# Substitutions in a minibinder against a restriction endonuclease

The target is a restriction endonuclease: MISAYKHKDMYNGLTVCDIDVDWMIDNIIKKPCIYCGDTHRVGCDRIDNNFGHTKDNVVPCCYECNCARNNNFSHEEMFVLGKAIKQIKEQRE

The starting minibinder is: MRKEEYYRAILSRAREYYEKLGEEEEFEEFEEALEEEFENLDEEFLAIIDEMLDEAGLTDDFLNPDAELDFDKVSYILNSIIWYFQGFN

Computed backbone of the complex, before any changes:
Amino acid sequence: MISAYKHKDMYNGLTVCDIDVDWMIDNIIKKPCIYCGDTHRVGCDRIDNNFGHTKDNVVPCCYECNCARNNNFSHEEMFVLGKAIKQIKEQRE
Amino acid sequence: MRKEEYYRAILSRAREYYEKLGEEEEFEEFEEALEEEFENLDEEFLAIIDEMLDEAGLTDDFLNPDAELDFDKVSYILNSIIWYFQGFN
Repeated sequence: MISAYKHKDMYNGLTVCDIDVDWMIDNIIKKPCIYCGDTHRVGCDRIDNNFGHTKDNVVPCCYECNCARNNNFSHEEMFVLGKAIKQIKEQRE
Repeated sequence: MRKEEYYRAILSRAREYYEKLGEEEEFEEFEEALEEEFENLDEEFLAIIDEMLDEAGLTDDFLNPDAELDFDKVSYILNSIIWYFQGFN
């Protein structure tokens, strides 16, 4: 993942990812999704999509919330959407 | 075949990982996702998996069924595979 974040940031002309594997494990992977609370498939979501995957610009986010956000919602808007995603996931349980 | 060897190793590590967490349903979801993408595994994808293994320091041990792996590093590999293969933002 770290190499993929670096390549994506470089390709898009953004500030390049400064995350290492140990930091990602401790600060992202082991944390629940900040939007829906899911603990599975957690990776990085950028606070500001105009910047790269830097330590100061990422939050823990499950794969589904990252895909739902894409380029369409702000960080703040995702807290509203994340509640709906959480309710849907709870109904599936 | 190299493709089959990687597939079996990934599933074996995922099964062990989710069993330790008591999350059988999460393993079944992972297995289903990987099976759907197995036919699309090619040498380019396998090279990316090798890069992920290098990042985590697991290159020599991941495919060795007798090697014990750091639980957190296995978590990193499994998450990386799903996020990369399925695409992300």

All structures and binding effects here are inferred by computation, not measured.

## Variant 1

Problem: Binder Tyr84 rests on target Ala4, while binder Phe88 lies against target Met1, Ala4, Tyr5 and Lys8. What does p.Tyr84Phe/p.Phe88His do to the starting design?

Solution: Computed binding goes down. Phe84 has no steady contact, and His88 shifts to target Tyr63 and Cys67. Polar histidine may suit the original patch poorly, though either substitution could be responsible.

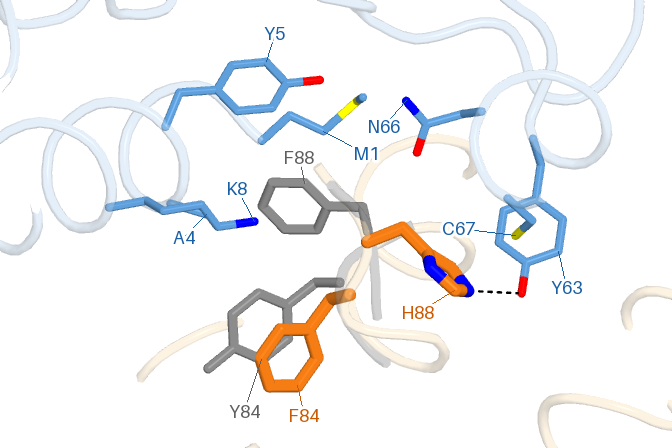
Binder p.Tyr84Phe/p.Phe88His is shown near target Ala4, Tyr5 and Tyr63, with old side chains gray, new ones orange and target residues blue. Here and below, any dashes link polar atoms that lie close in one sampled model; the text goes by what most predictions agree on, which may be fewer bonds.

## Variant 2

Problem: Binder Glu26, in helix 2, touches target His40, and binder Ile82, in helix 4, grazes target Arg41. How does p.Glu26Phe/p.Ile82Tyr fare?

Solution: It is predicted to improve binding and becomes the running best. Phe26 lies against target His40 and adds a backbone hydrogen bond to target Arg41, while Tyr82 contacts target Arg41 and Tyr63. Aromatic rings plausibly suit these flat side-chain groups, but the credit cannot be divided.

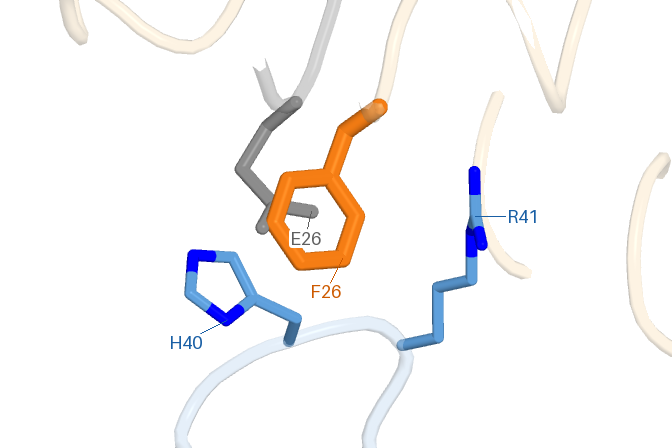
Binder p.Glu26Phe sits beside target His40 and Arg41.

## Variant 3

Problem: Binder Glu55, in helix 3, hydrogen-bonds to target Ser3. In the binder's tail, Phe88 contacts target Met1, Tyr5 and Lys8. What follows from p.Glu55Tyr/p.Phe88Leu?

Solution: A much weaker binder than the running best is expected. Tyr55 touches target Ser3 without hydrogen bonding, Leu88 has no lasting contact, and the tail loses bonds to target Tyr63 and Asn66. Both a polar anchor and an aromatic one appear to be lost.

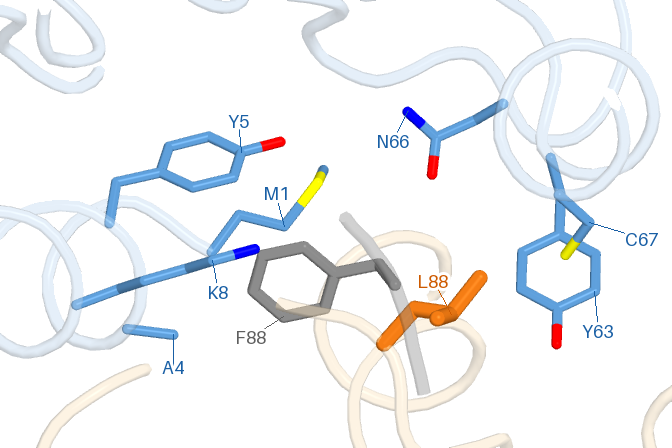
Binder p.Phe88Leu appears with target Met1, Tyr5 and Lys8.

## Variant 4

Problem: Binder Tyr18, in helix 1, brushes target Arg41, and the binder's loop residue Glu23 hydrogen-bonds to target His40. What happens with p.Tyr18Thr/p.Glu23Leu?

Solution: The pair is predicted to impair binding. Thr18 makes no steady contact, Leu23 merely touches target His40, and binder Phe26 loses its hold. Leucine's side chain cannot hydrogen-bond, which may help loosen this region.

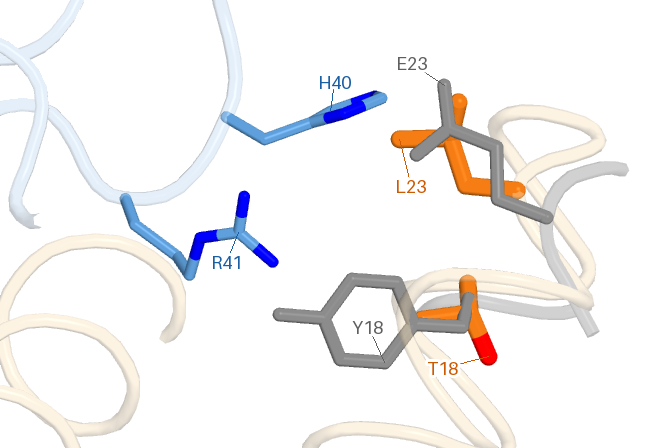
Binder p.Tyr18Thr/p.Glu23Leu is drawn with target His40 and Arg41.

## Variant 5

Problem: Binder Glu55 bonds to the backbone and side chain of target Ser3, while binder Tyr82 spans target Arg41 and Tyr63. Where does p.Glu55Arg/p.Tyr82Ile lead?

Solution: Computed binding falls. Arg55 reaches target Ile2 and Val21 and still bonds to target Ser3, though not to its backbone. Ile82 loses target Tyr63. The cost may come from giving up a hydrogen-bond acceptor, a bridging ring or both.

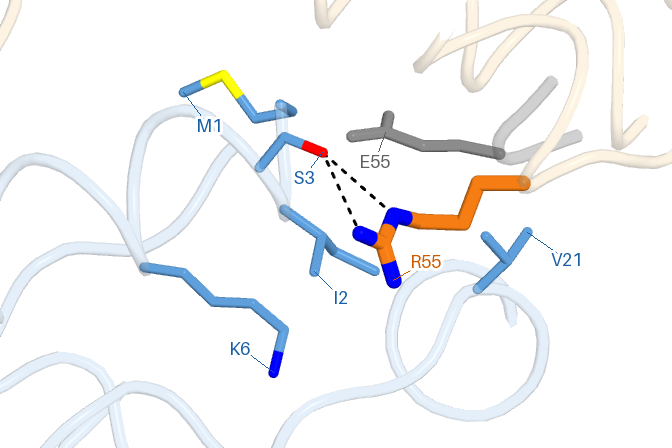
Binder p.Glu55Arg is shown near target Ile2, Ser3 and Val21.

## Variant 6

Problem: In binder helix 4, Lys73 leans on target Ile25, and Gln86 meets target Tyr63 through packing and a backbone hydrogen bond. What is the effect of p.Lys73Leu/p.Gln86Phe?

Solution: Computed binding goes down sharply. Leu73 only skims target Val21 and Ile25, and Phe86 keeps the backbone bond without the packing. Losing a positive charge near target Asp22 may contribute, as may the lost bond from binder Tyr76 to target Met1.

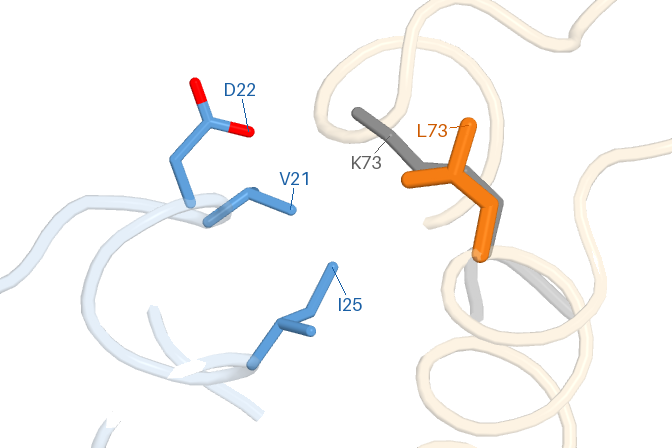
Binder p.Lys73Leu appears beside target Val21, Asp22 and Ile25.

## Variant 7

Problem: Binder Glu29, in helix 2, forms a salt bridge with target Arg41. Binder Tyr76, in helix 4, nestles among target Ile2, Val21, Ile25 and Ile29 and bonds to the backbone of target Met1 and Ile2. How does p.Glu29Val/p.Tyr76Asn compare?

Solution: It is expected to be a far weaker binder, and it cannot be placed reliably on the target. Asparagine is probably too small and polar for the hydrophobic patch, and valine cannot form a salt bridge.

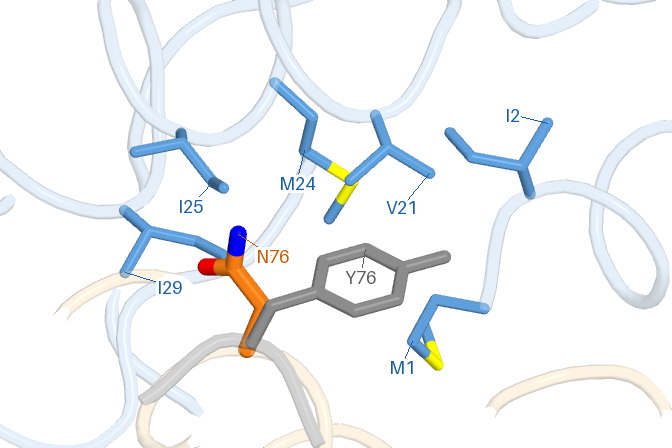
Binder p.Tyr76Asn is overlaid on the earlier design's pose, near target Ile2, Val21, Ile25 and Ile29.

## Variant 8

Problem: Trp83, in binder helix 4, covers target Met1, Val42, Gly43, Cys62, Tyr63 and Asn66 and bonds to the backbone of target Arg41. The backbone of binder Gly87, just past the helix, bonds to target Tyr63. What does p.Trp83Met/p.Gly87Tyr do?

Solution: It is predicted to impair binding severely, leaving the bound arrangement uncertain. Methionine lacks tryptophan's broad ring and NH donor, and tyrosine may hinder a turn that glycine allows. Either could explain the drop.

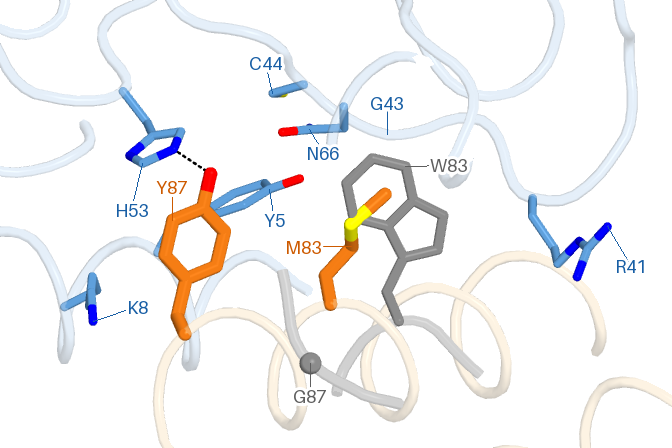
Binder p.Trp83Met/p.Gly87Tyr is drawn with target Tyr5, Arg41, Gly43 and Asn66.

## Variant 9

Problem: Binder Phe26 rests on target His40, and binder Trp83 covers the surface around target Gly43. What comes of p.Phe26Ala/p.Trp83Phe?

Solution: A weaker binder is expected. Ala26 keeps its backbone bond but loses target His40. Phe83 stays in the site, yet loses target Cys62 and Asn66 and the hydrogen bond to target Arg41. The smaller side chains probably cover too little surface.

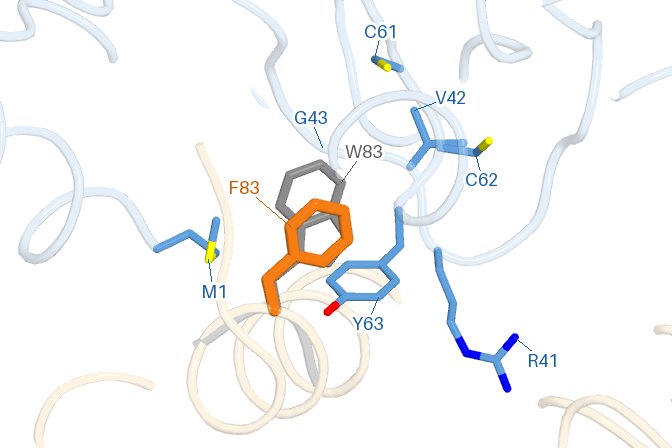
Binder p.Trp83Phe sits among target Met1, Arg41, Val42, Gly43 and Tyr63.

## Variant 10

Problem: Binder Asp72, in helix 4, touches target Ile25 and pairs with the charge of target Lys30. Binder Phe88 contacts target Met1, Tyr5 and Lys8. How does p.Asp72Glu/p.Phe88Leu fare?

Solution: Computed binding drops steeply. Glu72 retains the salt bridge but approaches the like-charged target Asp26. Leu88 again disengages, and the same tail bonds vanish as in variant 3. This repetition suggests that leucine anchors the tail poorly, although charge repulsion may also matter.

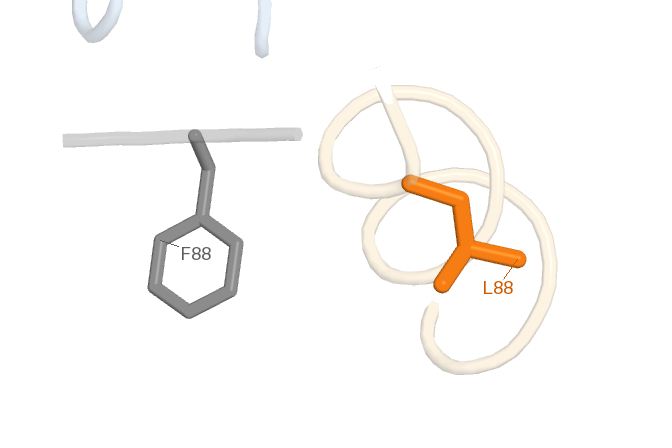
Binder p.Phe88Leu is shown with the old binder overlaid on the new pose and no target residue within drawing range.

## Variant 11

Problem: Binder Phe26 lies against target His40, while binder Ser80, in helix 4, touches target Met1 and bonds to its backbone. What follows from p.Phe26Tyr/p.Ser80Gly?

Solution: Computed binding is about the same, so the running best stays. Tyr26 preserves the packing and adds a hydrogen bond to target His40, whereas Gly80 scarcely reaches target Met1. A gain may offset a loss, or both may matter little.

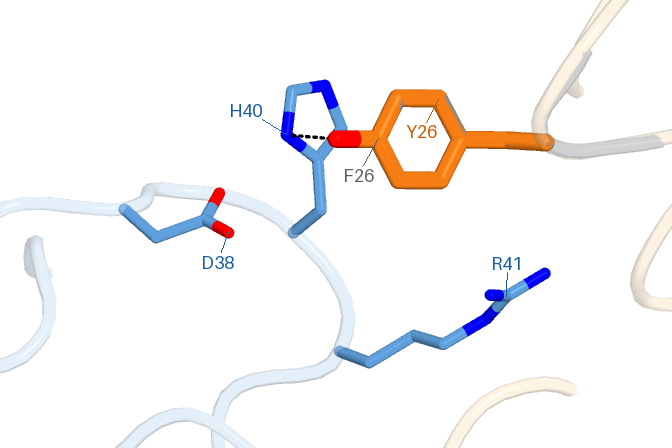
Binder p.Phe26Tyr appears with target Asp38, His40 and Arg41.

## Variant 12

Problem: Binder Tyr84 touches target Ala4. The binder's last residue, Asn89, contacts target Asn70 and bonds through its backbone to target Asn66. What happens with p.Tyr84Lys/p.Asn89Asp?

Solution: The variant is predicted to impair binding. Neither new residue holds a contact, and binder Phe88 slips off target Met1 and Tyr5. The added charges may favor water over these uncharged partners.

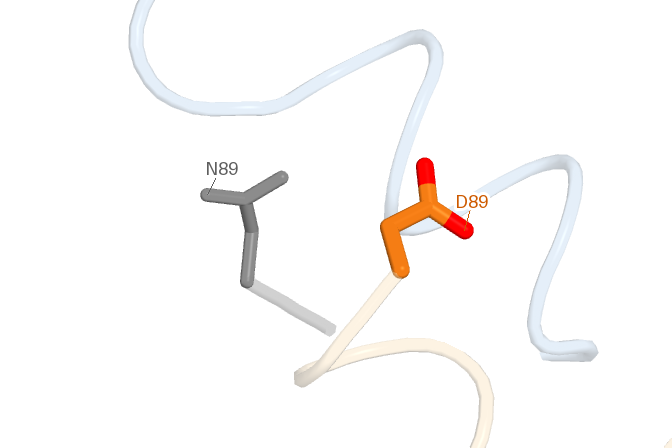
Binder p.Asn89Asp is shown with the old binder superimposed on the new pose and no target residue near enough to draw.

## Variant 13

Problem: Binder Ala33, in helix 2, and binder Leu63, in a loop, have no steady target contact. What does p.Ala33Val/p.Leu63Phe change?

Solution: Computed binding goes up, and both substitutions join the running best. Neither new residue engages the target, but target Arg41 gains a hydrogen bond from binder Tyr18 and packing from binder Trp83. Altered packing within the binder might be responsible; direct contacts do not explain the gain.

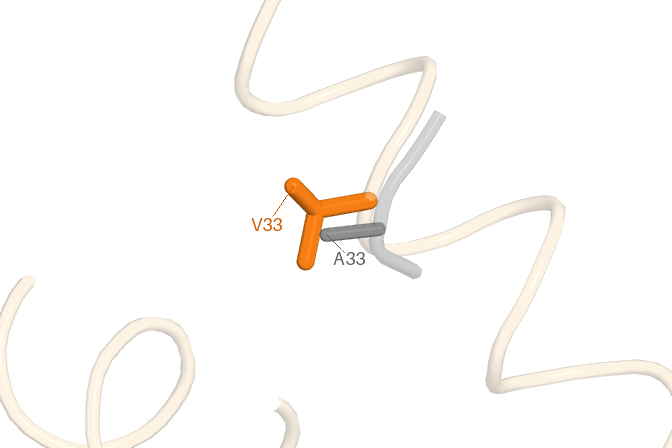
Binder p.Ala33Val is shown with no target residue close enough to draw.

## Variant 14

Problem: Binder Gln86 contacts target Tyr63. Binder Phe88 rests on target Met1 and Tyr5, with a backbone bond to target Lys8. How does p.Gln86Met/p.Phe88Ala compare with the new running best?

Solution: It is expected to be a weaker binder. Met86 preserves glutamine's contacts, but Ala88 only grazes target Lys8 and Asn66. The missing ring is the likelier cause. Size alone seems insufficient as an explanation, since the Leu88 variants, with different accompanying substitutions, fall further.

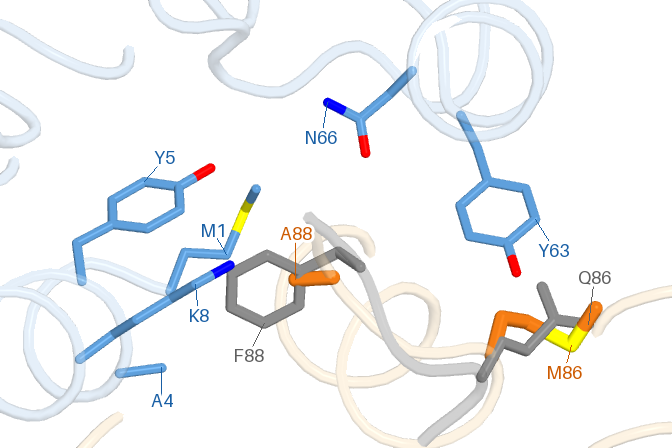
Binder p.Gln86Met/p.Phe88Ala appears near target Met1, Tyr5, Lys8 and Tyr63.

## Variant 15

Problem: Neither Glu19, in binder helix 1, nor Asp42, in a binder loop, maintains contact with the target. What is the effect of p.Glu19Ser/p.Asp42Ser?

Solution: Computed binding barely moves, and the pair is not kept. The serines also stay clear of the target, suggesting that these charges contribute little to the interface.

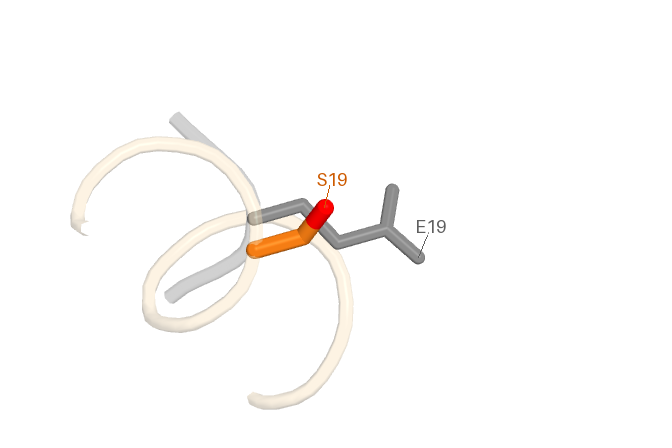
Binder p.Glu19Ser is shown with no target residue in drawing range.

## Variant 16

Problem: In binder helix 4, Val74 has no lasting target contact and Ser75 brushes target Ile29. Where does p.Val74Leu/p.Ser75Leu lead?

Solution: Predicted binding is essentially unchanged, and the running best stands. Leu75 settles against target Ile29, while Leu74 stays off the interface. The added hydrophobic contact may be too peripheral to matter.

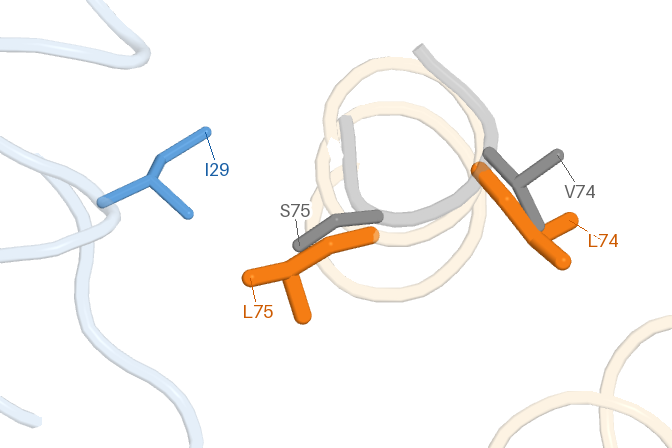
Binder p.Val74Leu/p.Ser75Leu is drawn with target Ile29.

## What the target wants

The best design overall is variant 13, which carries p.Glu26Phe/p.Ala33Val/p.Leu63Phe/p.Ile82Tyr and is predicted to bind better than the start, with a confidently modelled interface.

Its sequence is: MRKEEYYRAILSRAREYYEKLGEEEFFEEFEEVLEEEFENLDEEFLAIIDEMLDEAGLTDDFFNPDAELDFDKVSYILNSIYWYFQGFN

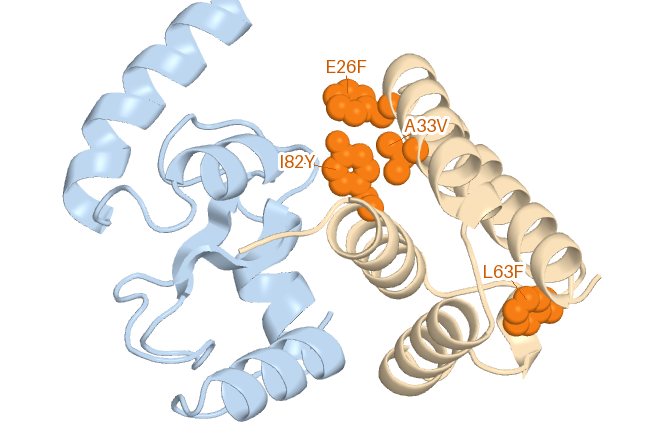
The whole final complex shows the target in pale blue, the binder in pale orange and side chains that differ from the start as orange spheres.

Because substitutions come in pairs, preferences at single positions remain inferences. The predictions favor aromatic side chains along binder helix 4 and its tail: Tyr76 on the hydrophobic patch around target Ile25, Trp83 over target Val42 and Gly43, Tyr82 across target Arg41 and Tyr63, and Phe88 against target Met1 and Tyr5. Phenylalanine, or possibly tyrosine, at binder position 26 suits target His40.

Around these rings, they favor keeping the binder's polar partners: Glu23 for target His40, Glu29 for target Arg41, Glu55 for target Ser3, Asp72 for target Lys30 and Lys73 for target Asp22. They also favor retaining binder Gln86, Gly87 and Asn89, with Val33 and Phe63 together away from the interface. They argue against shrinking the aromatic anchors, swapping polar partners for hydrophobic residues, or adding charges at binder positions 84 and 89 together.